Side-chain changes in a minibinder against RsmD

The site on the bacterial 16S rRNA (guanine(966)-N(2))-methyltransferase RsmD posed a problem of mixed chemistry. Leucine, isoleucine and valine side chains lay among aspartates and glutamates, with arginines and a lysine close by. A binder had to cover the nonpolar surface while accommodating charges of both signs around it. All structures and binding effects described here were predicted by computation, and none was measured in a laboratory.

Target sequence: MRIISGSKRGHRLVEWEESGIRPMRDFVRSALFNILGDLVADSHFLDLFCGTGSVGLEALSRGAAEVTFVDKSPGACGIVRRNLDLLGFVDQGNVLQRDYAEGIDHLERRGRRYELIFLGPPYDKGLADSALRIMVEHPILTADGLIVSEVRNKTRLDERYGPLERVDRRIYGDNVLDFYALERAGDRRRMRRKAMRRKSESDSKEEDNSRNER

Starting minibinder, 70 residues: MRKRKLISLRETLAIFRRPMQELRRREREAGSPEERAGFKAAATELAKVGYRAWVAQVRRHDDEDDDADD

Co-folded model of the target and the binder:
């Protein structure tokens, strides 16, 4: 696996040989960072469920000011640290070997805030949904920040998690990128109207699941 | 059926690509630390403007659909 673009373009990464970890495919990672564009430069980036760190390391190569890598696996964190050293990014990488829920709480308690947060959990375990709910209770996203979740196409994340709203969805075969942003004051009025409409629909009908297909 | 009347985040940020490149060039060529910091801050803010414009576009499109149902 190689860095796709930025200051370390073409550099080969140390890989996890005995892994059940599936790194993001190169074309999906390229598409992600092409979408994020100039938002990456000088950002504080969180790679939650980082695995071997391919997403966070790409962000550093593209000019992120700092990346925090969170994973509970000592092996994964070891690989991230080796790659940070090889790429010359030790001072810009913060590796936190913790479970994602504990990691979020730890970062919140330290007053950490991120412009970009990436969620790449293992598939089919509800961890993306859980992480989004935890970040509503333990905010670590800046006011203008963006959360990107990678899920399988069959996974249905909610359109809204408290003040977080899905603002885009990109499908790449079996991989999907869901984008979430925080609401603003004017958006609070819009959200109240949507909530009232959903409550009215629920009160009059009990089979609304089909209308939430997107 | 896709509802793709909106331009994407990538397309929105691309509108600012040339001014962004100019700010990054001036940052690299700045003659003082204060000038360099100023161009860096301006580039950061321009990227945030693009992001805000995109989010506003997405939300305005949703409001138009909701208001049409009212």
């Amino acid at each position: 696996m190689r860095i796709i673009s930025g200051s370390k373009r073409g550099h080969r990464l140390v890989e996890w040989e005995e892994s059940g970890i599936r790194p993001m495919r190169d074309f999906v990672r390229s598409a992600l960072f092409n979408i994020l564009g100039d938002l990456v430069a000088d950002s504080h980036f969180l790679d939650l469920f980082c695995g071997t760190g391919s997403v966070g390391l790409e962000a550093l190569s593209r000019g992120a000011a700092e990346v925090t890598f969170v994973d509970k696996s000592p092996g994964a964190c070891g690989i991230v640290r080796r790659n940070l050293d090889l790429l010359g990014f030790v001072d810009q990488g913060n590796v936190l070997q913790r479970d994602y829920a504990e990691g979020i709480d730890h970062l919140e308690r330290r007053g950490r805030r991120y412009e970009l947060i990436f969620l790449g959990p293992p598939y089919d375990k509800g961890l993306a949904d859980s992480a989004l709910r935890i970040m509503v209770e333990h905010p670590i996203l800046t006011a203008d920040g963006l959360i990107v979740s990678e899920v399988r196409n069959k996974t249905r994340l909610d359109e809204r998690y408290g003040p977080l709203e899905r603002v885009d969805r990109r499908i790449y075969g079996d991989n999907v990128l869901d984008f979430y942003a925080l609401e603003r004051a004017g958006d609070r009025r819009r959200m109240r109207r949507k909530a009232m409409r959903r409550k009215s629909e629920s009160d009059s009908k009990e089979e609304d699941n089909s209308r939430n297909e997107r | 059926m896709r509802k793709r009347k909106l331009i994407s985040l990538r397309e929105t940020l691309a509108i600012f690509r040339r001014p962004m490149q100019e700010l990054r060039r001036r940052e690299r060529e700045a003659g003082s630390p204060e000038e360099r910091a100023g161009f860096k801050a301006a580039a950061t803010e321009l990227a945030k403007v693009g992001y805000r414009a995109w989010v506003a576009q997405v939300r305005r499109h949703d409001d138009e659909d909701d208001d049409a149902d009212d």

The starting design met the target with two helices. Its first helix lay against target residues Ile35, Asp38, Leu39 and Asp42. Its second ran from that same region past the target's Asp144 and Leu146 to the strand carrying Glu165 and Val167, and on to Arg190. Each variant made one change to the best design so far and was compared with that design.

1. L9V, in the binder's first helix, was predicted to diminish binding. Leu9 had rested against the target's Ile35 and Leu39, a nonpolar pair suited to an aliphatic side chain. Valine is shorter and less comfortable in a helix, so it may have covered them poorly, although the variant could not be placed reliably on the target. Leu9 was kept.

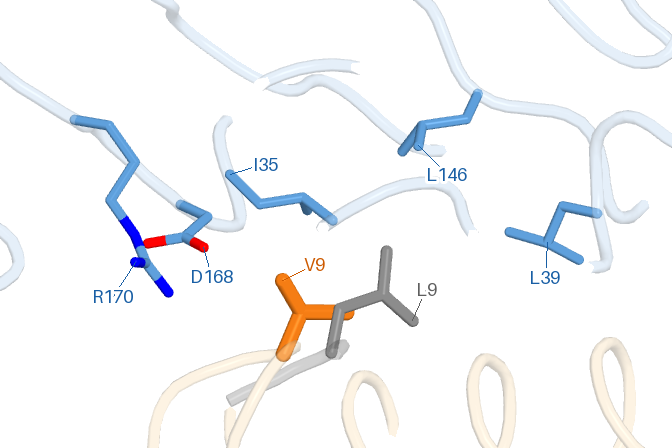
The L9V change near target Ile35, Leu39 and Leu146, with the old side chain in gray, the new one in orange and target residues in blue. The close-ups each come from a single predicted structure, whose polar contacts are dashed; the discussion ignores those that don't recur across predictions.

2. R10F, at the next position, came out behind in the prediction. The binder's Arg10 had only grazed target Asn34 and Ile35, and no dependable pose emerged with phenylalanine. Such light contacts did not explain the loss, and the change was dropped.

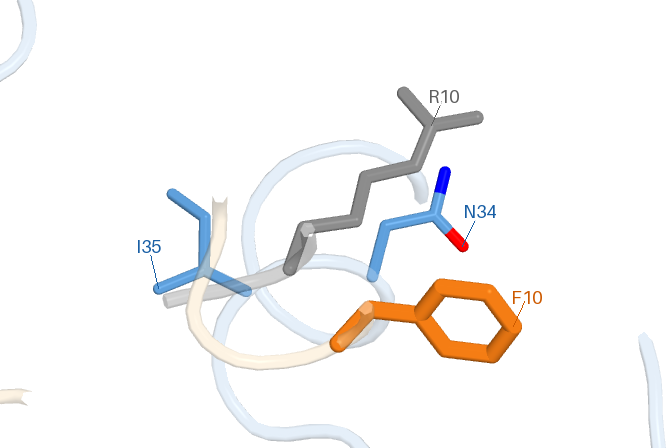
The R10F change beside target Asn34 and Ile35.

3. K40S, in the second helix, was computed to be unfavorable. The binder's Lys40 had lain against target Asp42 and formed a salt bridge with it. The variant's position was uncertain, but serine has neither the charge nor the reach of lysine and presumably gave up that pairing. The starting design remained the best so far.

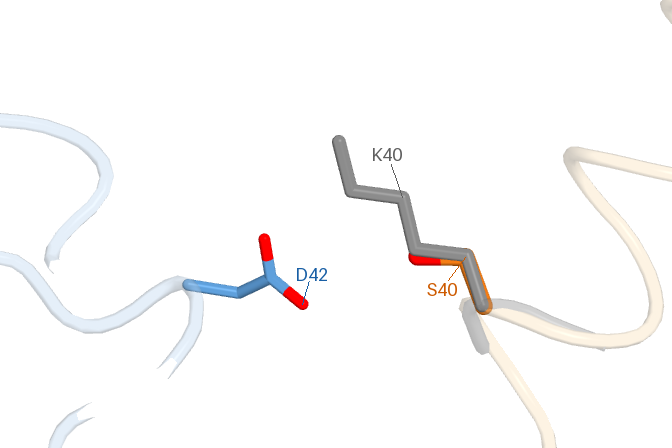
The K40S change near target Asp42, with the variant laid onto the earlier design's pose.

4. Y51F, also in the second helix, was predicted to stabilize the complex. The binder's Tyr51 had nestled against target Leu39, Asp144 and Leu146 and made a hydrogen bond to the backbone of Gly145. Phenylalanine kept the packing and lost the bond. A hydroxyl must shed water to enter an interface, and this hydrogen bond may not have repaid that cost. Phe51 was carried forward.

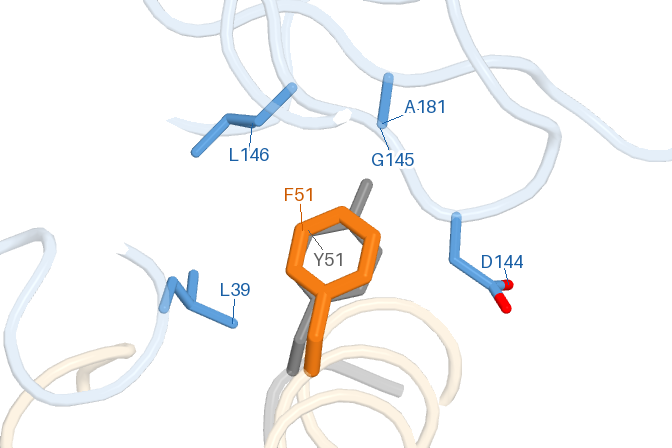
The Y51F change among target Leu39, Asp144, Gly145 and Leu146.

5. R59E, farther along the second helix, was far inferior by the score. In the Phe51 design, the binder's Arg59 had formed a salt bridge with target Glu165, donated a hydrogen bond to the backbone of Leu182 and leaned on Glu183. The variant gave no trustworthy pose. Reversing the charge probably replaced attraction to Glu165 with repulsion and removed the hydrogen-bond donor as well. Arg59 stayed.

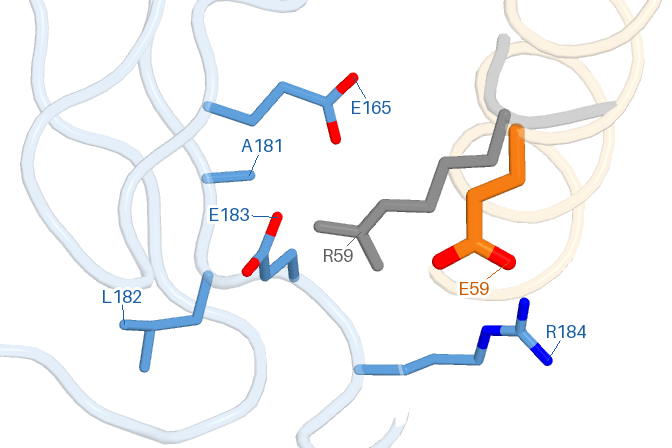
The R59E change near target Glu165, Leu182 and Glu183, with the variant superimposed on the earlier design's pose.

6. D62R, about a helical turn beyond position 59, came out ahead in the prediction. The binder's Asp62 had held a negative charge close to target Glu165. Arginine instead lay against that glutamate, formed a salt bridge with it and made a hydrogen bond to the backbone of target Arg166. The gain plausibly came from both relieving a repulsion and adding an attraction. Arg62 joined Phe51 in the best design so far.

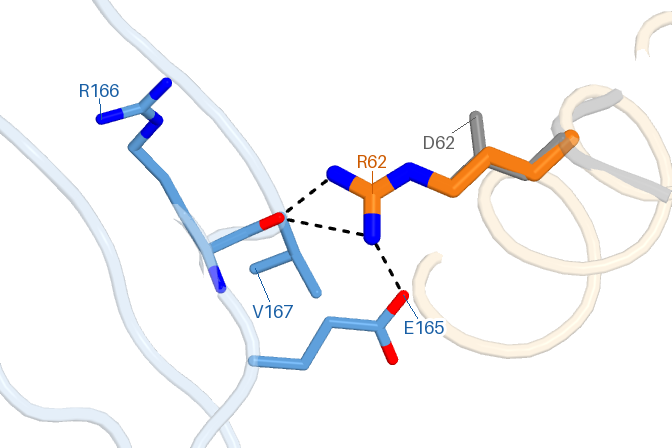
The D62R change beside target Glu165, Arg166 and Val167, with the old binder laid onto the new pose.

7. K40Q was predicted to destabilize the complex greatly. The binder's Lys40 had still been paired with target Asp42, and the glutamine variant could not be positioned with confidence. Glutamine keeps much of lysine's length and is polar, but it is neutral. Together with the serine result, this suggested that the positive charge was what mattered, and Lys40 was retained.

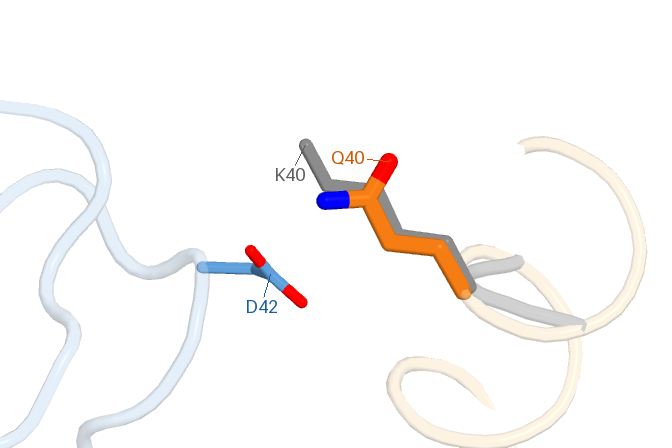
The K40Q change near target Asp42, with the variant placed on the earlier design's pose.

8. R10I fell far behind in the prediction and was set aside. In the best design so far, the binder's Arg10 rested against target Asn34. Isoleucine offers that polar neighbor no hydrogen-bonding group and branches close to the helix backbone. Either feature could have hurt, but there was no reliable pose to distinguish them.

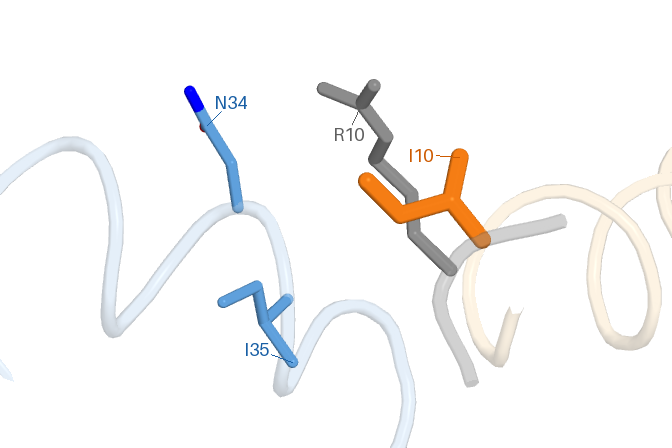
The R10I change beside target Asn34 and Ile35.

9. R10L was computed to be strongly unfavorable. It replaced the same arginine next to target Asn34, and the binder's placement was again unresolved. Leucine suits helices well, so branching near the backbone could not be the common cause. The phenylalanine, isoleucine and leucine results pointed instead to a position ill suited to nonpolar side chains. The change was not kept.

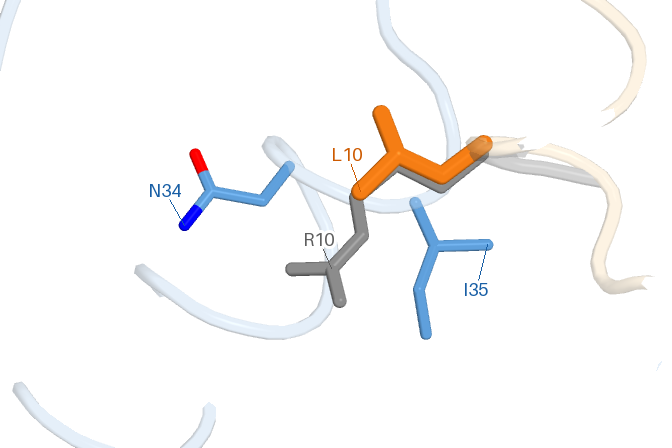
The R10L change beside target Asn34 and Ile35.

10. R59E, now made in the design containing Arg62, was predicted to diminish binding sharply. The binder's Arg59 had retained its salt bridge with target Glu165 and its hydrogen bond to the Leu182 backbone, while the variant's contacts could not be established. A second arginine on Glu165 evidently did not make up for an acid at position 59, so Arg59 remained.

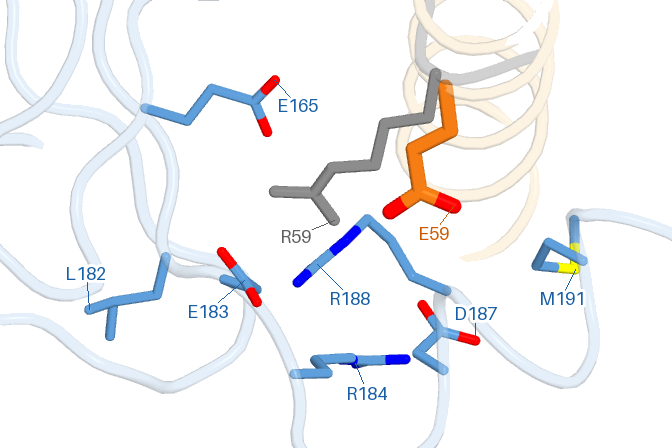
The R59E change near target Glu165, Leu182 and Asp187, with the variant laid onto the earlier design's pose.

11. L9G was much inferior by the score. Glycine removed the side chain that had covered target Ile35 and Leu39, and no well-defined complex resulted. Lost nonpolar contact was a likely cause, perhaps compounded by glycine's tendency to loosen a helix. Leucine was again retained.

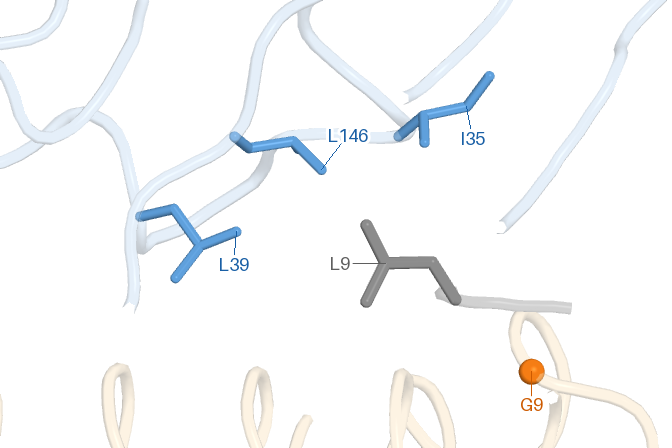
The L9G change near target Ile35, Leu39 and Leu146.

12. V58F, in the second helix, was predicted to destabilize the complex severely. The binder's Val58 had met target Val167 in a compact nonpolar contact. An aromatic ring may have been too large for the space between helix and strand, though the variant's pose was too uncertain to show a clash. Val58 stayed.

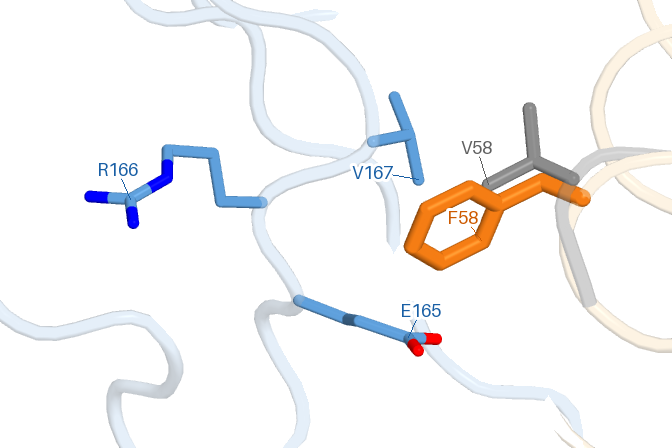
The V58F change beside target Glu165, Arg166 and Val167.

13. R59P came out far behind in the prediction and was discarded. Proline could supply neither the arginine's salt bridge to target Glu165 nor its hydrogen bond to the Leu182 backbone. It also lacks the backbone amide hydrogen that a helix uses. With no dependable pose, lost contacts and a distorted second helix both remained possible explanations.

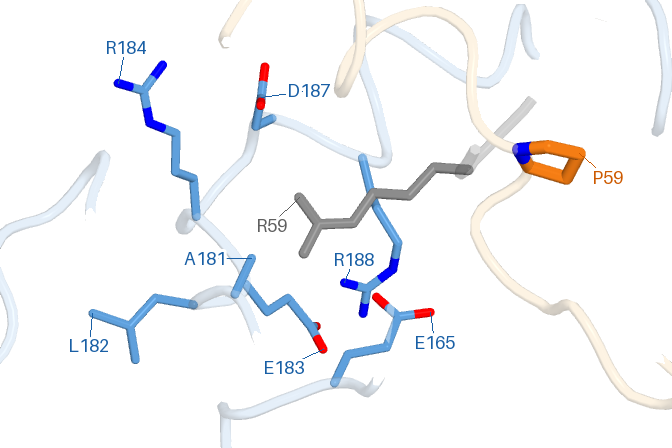
The R59P change near target Glu165, Leu182 and Asp187, with the variant superimposed on the earlier design's pose.

14. D67W, near the binder's C-terminus, was computed to be unfavorable. Asp67 had only brushed target Arg197, and tryptophan found no consistent partner on the target. The large ring therefore added no lasting interface, but the contacts alone did not account for the decline. Asp67 was kept.

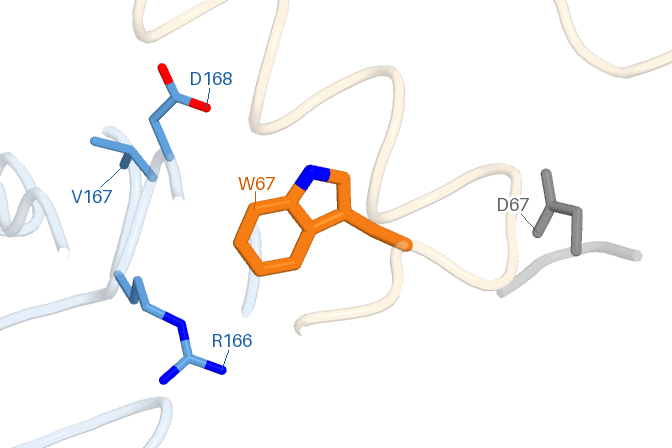
The D67W change shown with target Arg166, Val167 and Asp168, with the old binder laid onto the new pose.

15. L9Y was predicted to diminish binding greatly. The binder's Leu9 had sat against target Ile35 and Leu39, whereas the tyrosine variant could not be placed with any certainty. Its rigid ring and polar hydroxyl may have fitted that patch badly. Since valine and glycine had also lost ground, the position appeared to need leucine's particular size and shape, and Leu9 stayed.

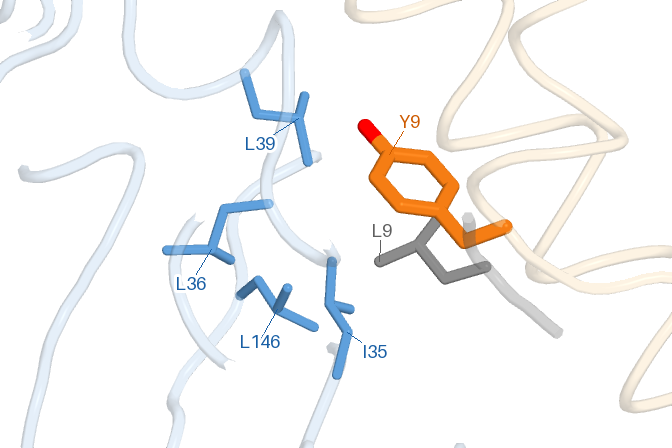
The L9Y change among target Ile35, Leu36, Leu39 and Leu146.

16. R10E was predicted to boost binding by a large margin. Where the binder's Arg10 had rested against target Asn34, Glu10 lay against Ile35 and formed a salt bridge with target Arg170. Simply removing the positive charge was unlikely to explain the gain, because all three nonpolar replacements had done that and fared worse. The new charge pair was the more plausible cause, and Glu10 was adopted.

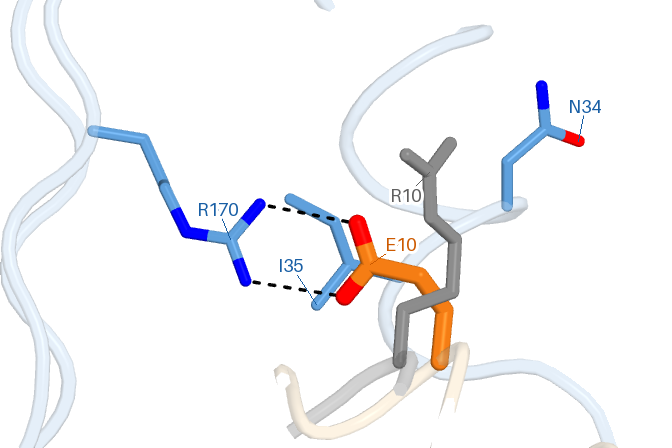
The R10E change with target Asn34, Ile35 and Arg170.

The best design overall combined R10E, Y51F and D62R. It was far superior to the starting design by the score, and its interface was predicted with confidence.

Final sequence: MRKRKLISLEETLAIFRRPMQELRRREREAGSPEERAGFKAAATELAKVGFRAWVAQVRRHRDEDDDADD

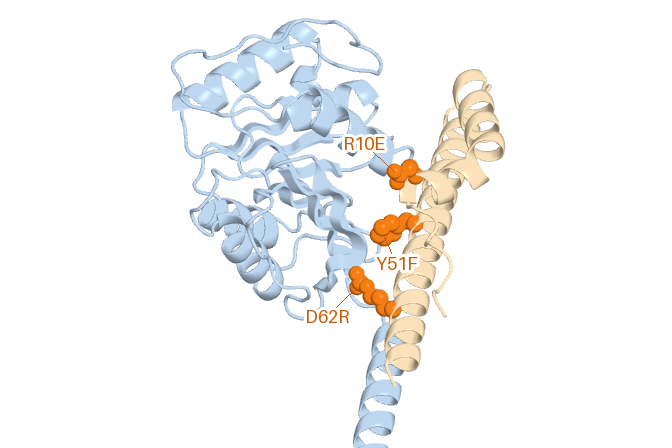
The whole final complex, with the target in pale blue, the binder in pale orange and the side chains changed by R10E, Y51F and D62R as orange spheres.

The predictions favored closely fitted nonpolar contacts on this target. These were binder Leu9 on target Ile35 and Leu39, binder Phe51 on target Leu39 and Leu146, and the compact binder Val58 on target Val167. The binder's Trp54 also covered Val167, although it was never varied.

Around those contacts, the predictions favored charges matched to their local partners: an acid at binder position 10 for target Arg170, lysine at 40 for target Asp42, and arginines at 59 and 62 for target Glu165. They disfavored smaller or aromatic side chains at binder position 9, nonpolar ones at 10, neutral ones at 40, a ring hydroxyl at 51, bulky rings at 58 and 67, proline at 59, and an acid at either 59 or 62.